# Editing a minibinder against PilT

The target was the bacterial twitching motility protein PilT.

Target sequence: MRLLLDTHVVLWAATDSPRLTPRARALLRSTENTLIVSAATHWEISIKNSLARPDFDVDVEALRSGLQANGYVDLPITAAHAAVLAGLPDLHRDPFDRMLVAQALAEGLTLVTADDRILDYPVSTIKV

Starting binder: MTKDELLEELQRAQFRALRRAKEEVKKFKEENKDEKAVEELYDILWEAASDIFLEIVKIVAEN

This is the structural model for those sequences.
């Protein structure tokens, strides 16, 4: 499967967090899956870093490099993705999650998410 | 300019502004010992930056 990971799943995977469910761990370990990380996730993380919260200090370049070294595939944001986002119903306020939904629809990906609210969108999802 | 080039230009503009905002957030935290006030500043700035991301996407989609 071609799996687009939401931001929480990406951060949990990068830190080997105990928050990763057994289902999430199985998906991330399977060699049959392509693991995809959006530029929207890196954009969100970069904003959080720039706001200088003491409890959020993620080296974005190290994260990107480490994910790439572990076979994760980067997905850029394109104008086509922006167009799909503009047509989405206003079911969820987080614009980064809405971009992930738009990208999954446009590219035919399955979105792996920890957020139940994303399940209301007409997109292939796996709740973890 | 292509829509993809416009998206990149607007993203860079947001991050130039965020670099400047980082220094102001640091200054506010040094001047204010009220942890609730600092948390509220973070939340306001996060919402603004998230809204700007959405506006960038809308501009690209519409032009």
């Amino acid at each position: 499967m071609r799996l687009l990971l939401d931001t929480h799943v990406v951060l949990w995977a990068a830190t080997d967090s105990p928050r990763l469910t057994p289902r999430a761990r199985a998906l991330l370990r399977s060699t049959e899956n392509t693991l995809i990380v959006s530029a929207a996730t890196h954009w969100e993380i970069s904003i959080k870093n720039s706001l200088a919260r003491p409890d959020f200090d993620v080296d974005v370049e190290a994260l990107r490099s480490g994910l790439q070294a572990n076979g994760y595939v980067d997905l850029p944001i394109t104008a086509a993705h922006a167009a799909v986002l503009a047509g989405l119903p206003d079911l969820h306020r987080d614009p980064f999650d809405r971009m992930l939904v738009a990208q999954a629809l446009a590219e035919g990906l399955t979105l792996v998410t920890a957020d139940d609210r994303i399940l209301d969108y007409p997109v292939s999802t796996i709740k973890v | 300019m292509t829509k993809d080039e416009l998206l990149e230009e607007l993203q860079r503009a947001q991050f130039r502004a965020l670099r400047r905002a980082k220094e102001e957030v640091k200054k506010f935290k040094e001047e204010n010992k009220d942890e609730k006030a600092v948390e509220e500043l973070y939340d306001i700035l996060w919402e603004a930056a998230s809204d700007i991301f959405l506006e960038i996407v809308k501009i690209v989609a519409e032009n």

All structures and changes in binding described here came from computational prediction, and none was measured at the bench.

## 1. S50I

The binder edit S50I was predicted to be deleterious. Serine at this helix 2 position lay against target P95, and isoleucine did the same without finding a new partner. Elsewhere, binder F15 lost contact with target I47, and binder F53 with target I77. The bulkier, branched side chain may have disturbed the surrounding fit. The starting design remained the parent, the design on which the next edit was made.

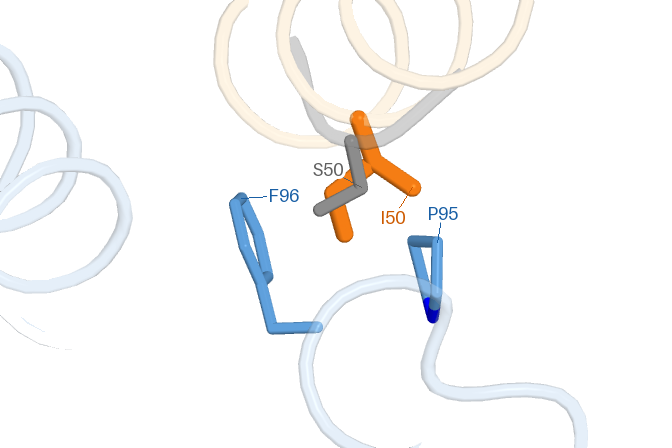
Binder edit S50I, with the old side chain in gray, the new one in orange, and target P95 and F96 in blue. Here and below, any dashes link polar atoms that lie close in one sampled model; only those that persist from model to model count as bonds in the text.

## 2. R12K

R12K was predicted to be neutral, and the parent was retained. Neither arginine nor lysine at this helix 1 position made a lasting contact with the target. Binder L54 lost its contact with target P95, but exchanging one positive side chain for another apparently mattered little.

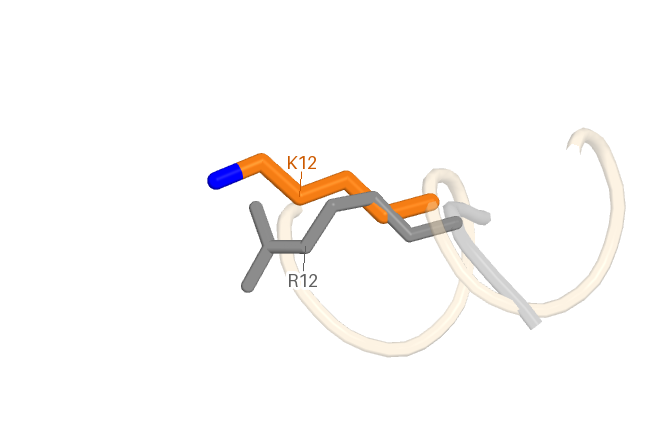
Binder edit R12K, with no target residue near enough to be drawn.

## 3. F15T

The F15T mutant was predicted to be deleterious and was set aside. The phenylalanine on helix 1 had covered target W43, S46 and I47, whereas threonine only grazed target S46 and S50. Other contacts shifted too, with binder D4 and V60 both losing their hold on target A79. A small polar side chain probably could not replace the ring's broad nonpolar surface.

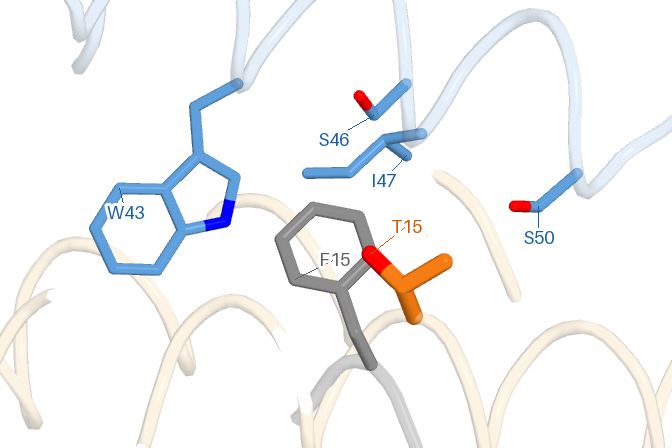
Binder edit F15T beside target W43, S46, I47 and S50.

## 4. I56L

I56L was predicted to be strongly deleterious, so the parent stayed. Isoleucine on helix 2 had rested against target W43, while leucine had no stable partner. Contacts from binder F15 to target I47 and from binder Y42 to target R53 also disappeared. The two side chains are isomers, which suggests that the position of the branch mattered more here than hydrophobicity alone.

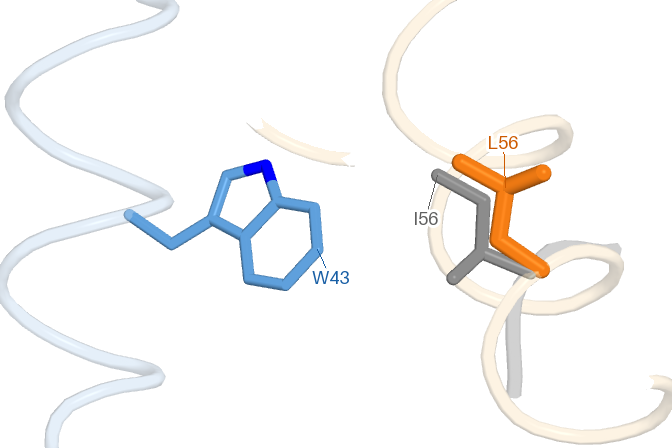
Binder edit I56L next to target W43.

## 5. L45V

L45V was predicted to be beneficial, and this mutant became the parent. Valine kept the contact that leucine had made from helix 2 to target L51. Binder K26 now reached target A52, while binder F15 moved off target I47. The shorter side chain may have let the binder settle differently against the target loop carrying A52, although the contacts do not clearly explain the gain.

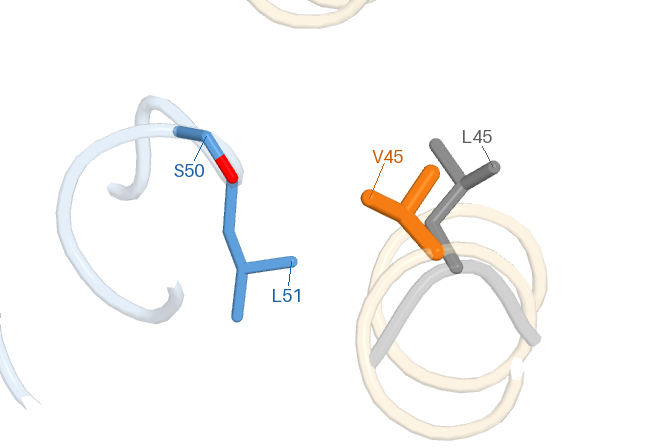
Binder edit L45V with target S50 and L51.

## 6. W46R

Changing the binder's tryptophan to arginine, W46R, was predicted to be strongly deleterious. From helix 2, the indole had spanned target E44, I47, K48, L51 and F96. With arginine, the binder could not be placed reliably, so there were no new contacts to interpret. A flexible, charged side chain was presumably a poor substitute for a large flat ring on this mostly nonpolar patch. The edit was dropped.

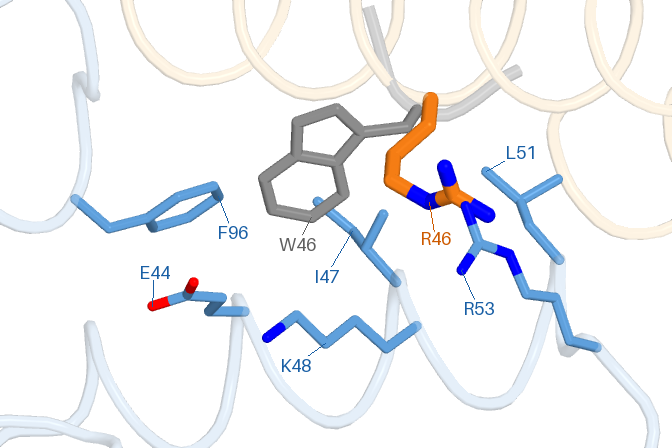
Binder edit W46R among target E44, I47, K48, L51, R53 and F96.

## 7. L18P

The L18P mutant was predicted to be strongly deleterious and was not kept. Leucine had sat against target I47 and S50, but the mutant gave no dependable model of the complex. Proline lacks the backbone NH needed for helical hydrogen bonding, so it probably distorted helix 1 as well as removing the leucine's packing surface.

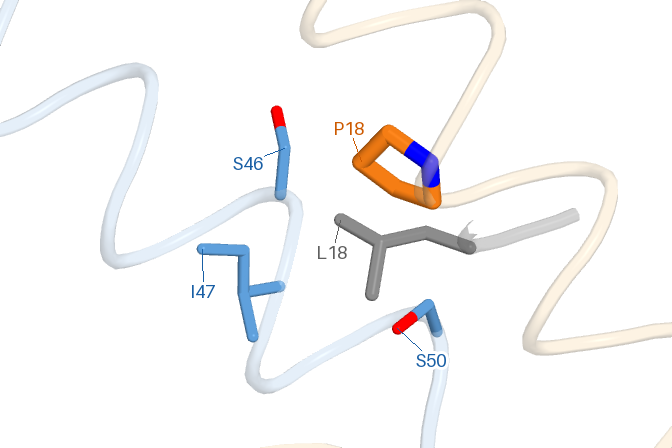
Binder edit L18P near target S46, I47 and S50.

## 8. Q11L

Q11L was predicted to be strongly deleterious, leaving the parent unchanged. Both glutamine and leucine touched target W43 from helix 1. In the mutant, however, binder L7 and I56 lost their contacts with that tryptophan, and binder K29 lost a hydrogen bond to the backbone of target A52. Leucine branches nearer the backbone than glutamine and may have crowded its neighbours away from the ring.

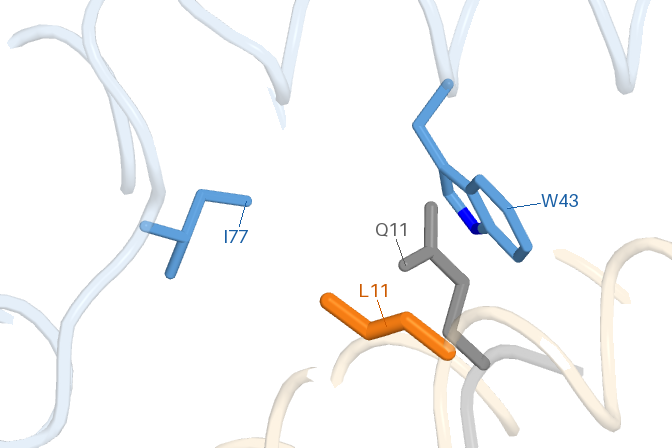
Binder edit Q11L with target W43 and I77.

## 9. L18F

The edit L18F was predicted to be strongly deleterious and was discarded. Phenylalanine met the same target residues as leucine, I47 and S50, while binder Y42 replaced binder K29 as a hydrogen-bond partner for the backbone of target A52. These changes do not account for so large a penalty. Together with L18P, the result suggests that the site needed a helix-compatible side chain of about leucine's size and shape.

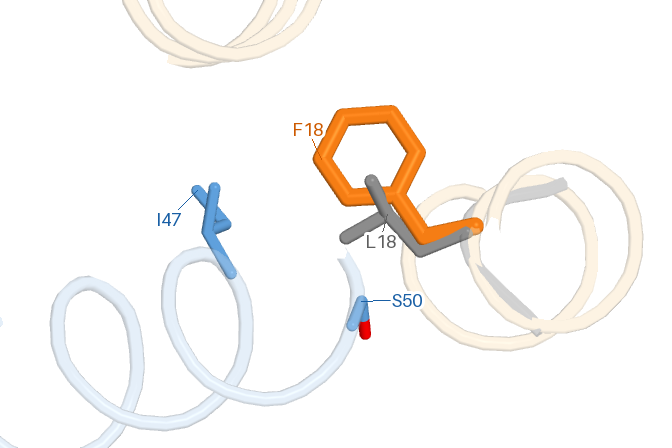
Binder edit L18F beside target I47 and S50.

## 10. F53V

F53V was predicted to be deleterious, and the parent stood. Phenylalanine had extended from helix 2 into a hydrophobic cluster of target W43, I77, P95, F96 and M99. Valine kept part of this packing but lost target I77 and M99, and binder A49 also parted from target I47. Although nonpolar, valine was probably too short to fill the space.

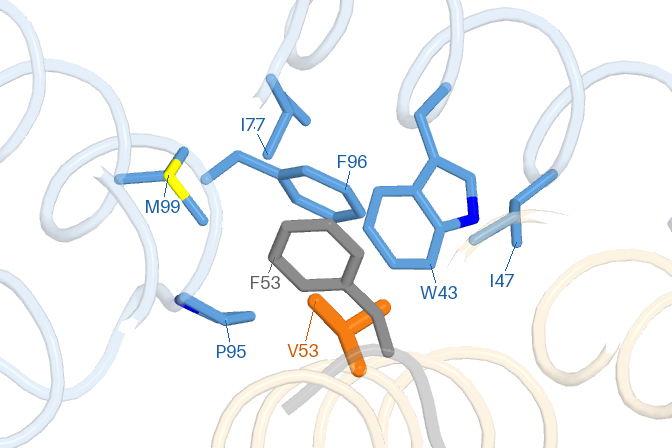
Binder edit F53V among target W43, I47, I77, P95, F96 and M99.

## 11. Q14H

The Q14H mutant was predicted to be beneficial and became the parent, now Q14H/L45V. Like glutamine, histidine on helix 1 both lay against target W43 and formed a hydrogen bond with it. Binder L18 gained a contact with target S46, and binder K22 formed a salt bridge with target D57, although contacts from binder K26 to target A52 and binder S50 to target P95 were lost. The more rigid ring may have preserved the polar interaction while seating the helix more favorably.

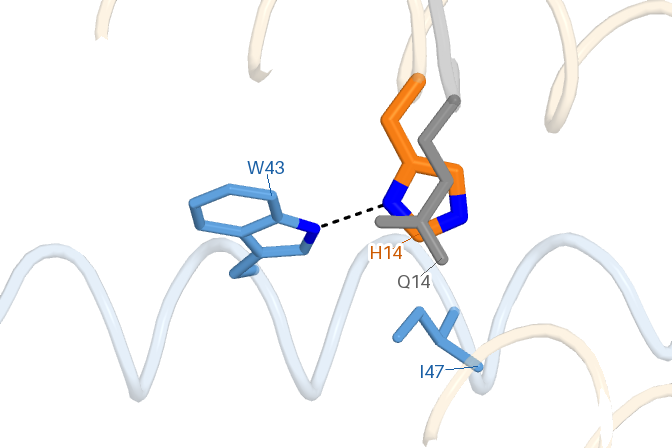
Binder edit Q14H next to target W43 and I47.

## 12. V57M

V57M was predicted to be beneficial. In the parent, this helix 2 valine touched target A82 and M99. Methionine kept both and also reached target W43, I77 and L85. Its long, flexible, nonpolar side chain probably filled space that valine had left open. The edit was carried forward, making the parent Q14H/L45V/V57M.

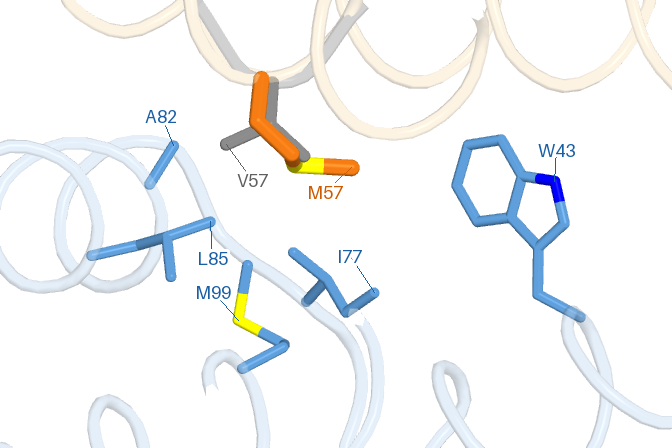
Binder edit V57M among target W43, I77, A82, L85 and M99.

## 13. Y42R

The edit Y42R was predicted to be beneficial and was added to the parent. Tyrosine on helix 2 had leaned on target L51 and R53. Arginine retained these contacts and formed hydrogen bonds to the backbone of target L51 and A52. Binder K29 lost its own bond to target A52, and binder W46 lost contact with target E44. Arginine is well suited to donating hydrogen bonds to carbonyls at the end of a helix, and this apparently outweighed having the positive charge of target R53 nearby.

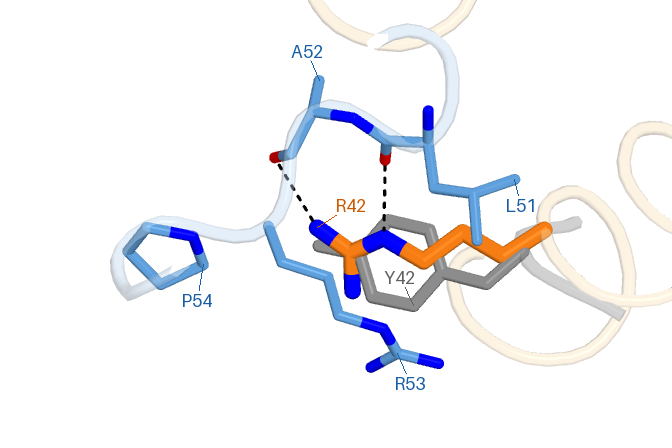
Binder edit Y42R alongside target L51, A52, R53 and P54.

## 14. Q11A

Q11A was predicted to be neutral and was not adopted. Alanine still touched target W43, as glutamine had. The amide therefore seemed dispensable, and the earlier penalty for Q11L more likely reflected leucine's shape than the loss of a polar group.

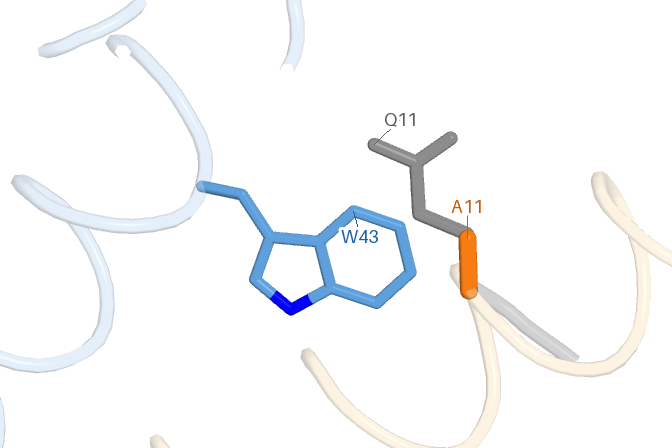
Binder edit Q11A beside target W43.

## 15. A49G

The A49G mutant was predicted to be neutral, so the parent kept its alanine. That helix 2 methyl group had rested on target I47, which glycine hardly reached. Binder H14 picked up a contact with the same isoleucine, perhaps compensating for the loss.

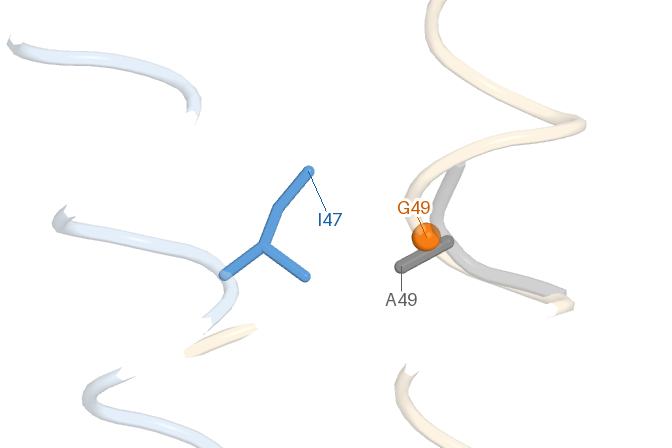
Binder edit A49G near target I47.

## 16. R42F

R42F was predicted to be strongly deleterious and was rejected. Phenylalanine still lay against target L51 and R53 and removed the pairing of like charges, but it could not form the hydrogen bonds to the backbone of target L51 and A52. Binder L18 also lost target S46 and S50, and the salt bridge from binder K22 to target D57 broke. This supported the inference that arginine's advantage over both aromatic residues came from hydrogen bonding.

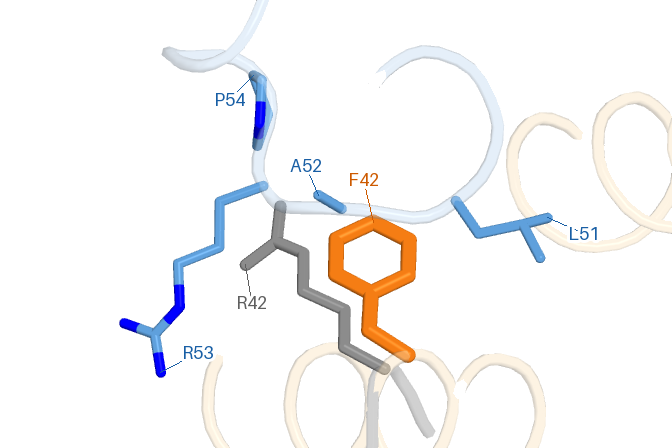
Binder edit R42F alongside target L51, A52, R53 and P54.

## The final design and what PilT wants from a binder

The best design was Q14H/Y42R/L45V/V57M. It was predicted to bind far better than the starting design, and its interface was modelled with confidence.

Final binder: MTKDELLEELQRAHFRALRRAKEEVKKFKEENKDEKAVEELRDIVWEAASDIFLEIMKIVAEN

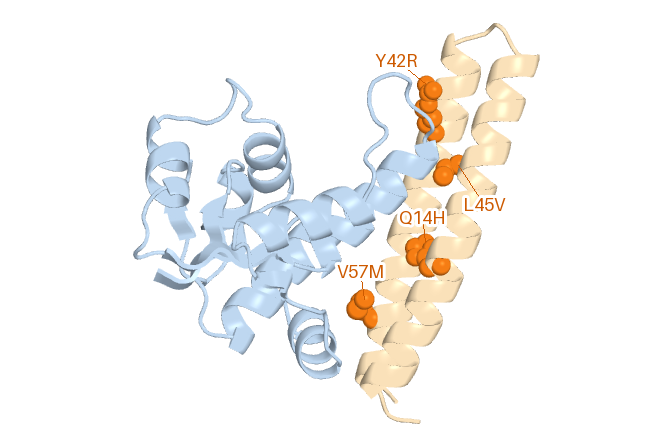
The whole final complex, with the target in pale blue, the binder in pale orange, and side chains that differ from the start as orange spheres.

The predictions favored a binder whose two helices closely covered the nonpolar surface around target W43, I47, I77, F96 and M99. Large aromatic side chains at binder F15, W46 and F53 carried much of this packing, and a long, flexible methionine at 57 extended it. Aliphatic shape also mattered in the binder: isoleucine was preferred to leucine at 56, valine to leucine at 45, and leucine to phenylalanine or proline at 18.

For polar contacts, the predictions favored histidine at binder position 14, bonded to target W43, and arginine at 42, bonded to the backbone of target L51 and A52. The binder tolerated alanine at 11, lysine at 12 and glycine at 49, without predicted gain.

The binder changes to avoid, on these predictions, were replacing the main aromatics with small or charged residues, putting proline within helix 1, and losing the hydrogen-bond donor at 42. Leucine at 11 and isoleucine at 50 were also disfavored, so added hydrophobic bulk appeared useful only where the target had room for it.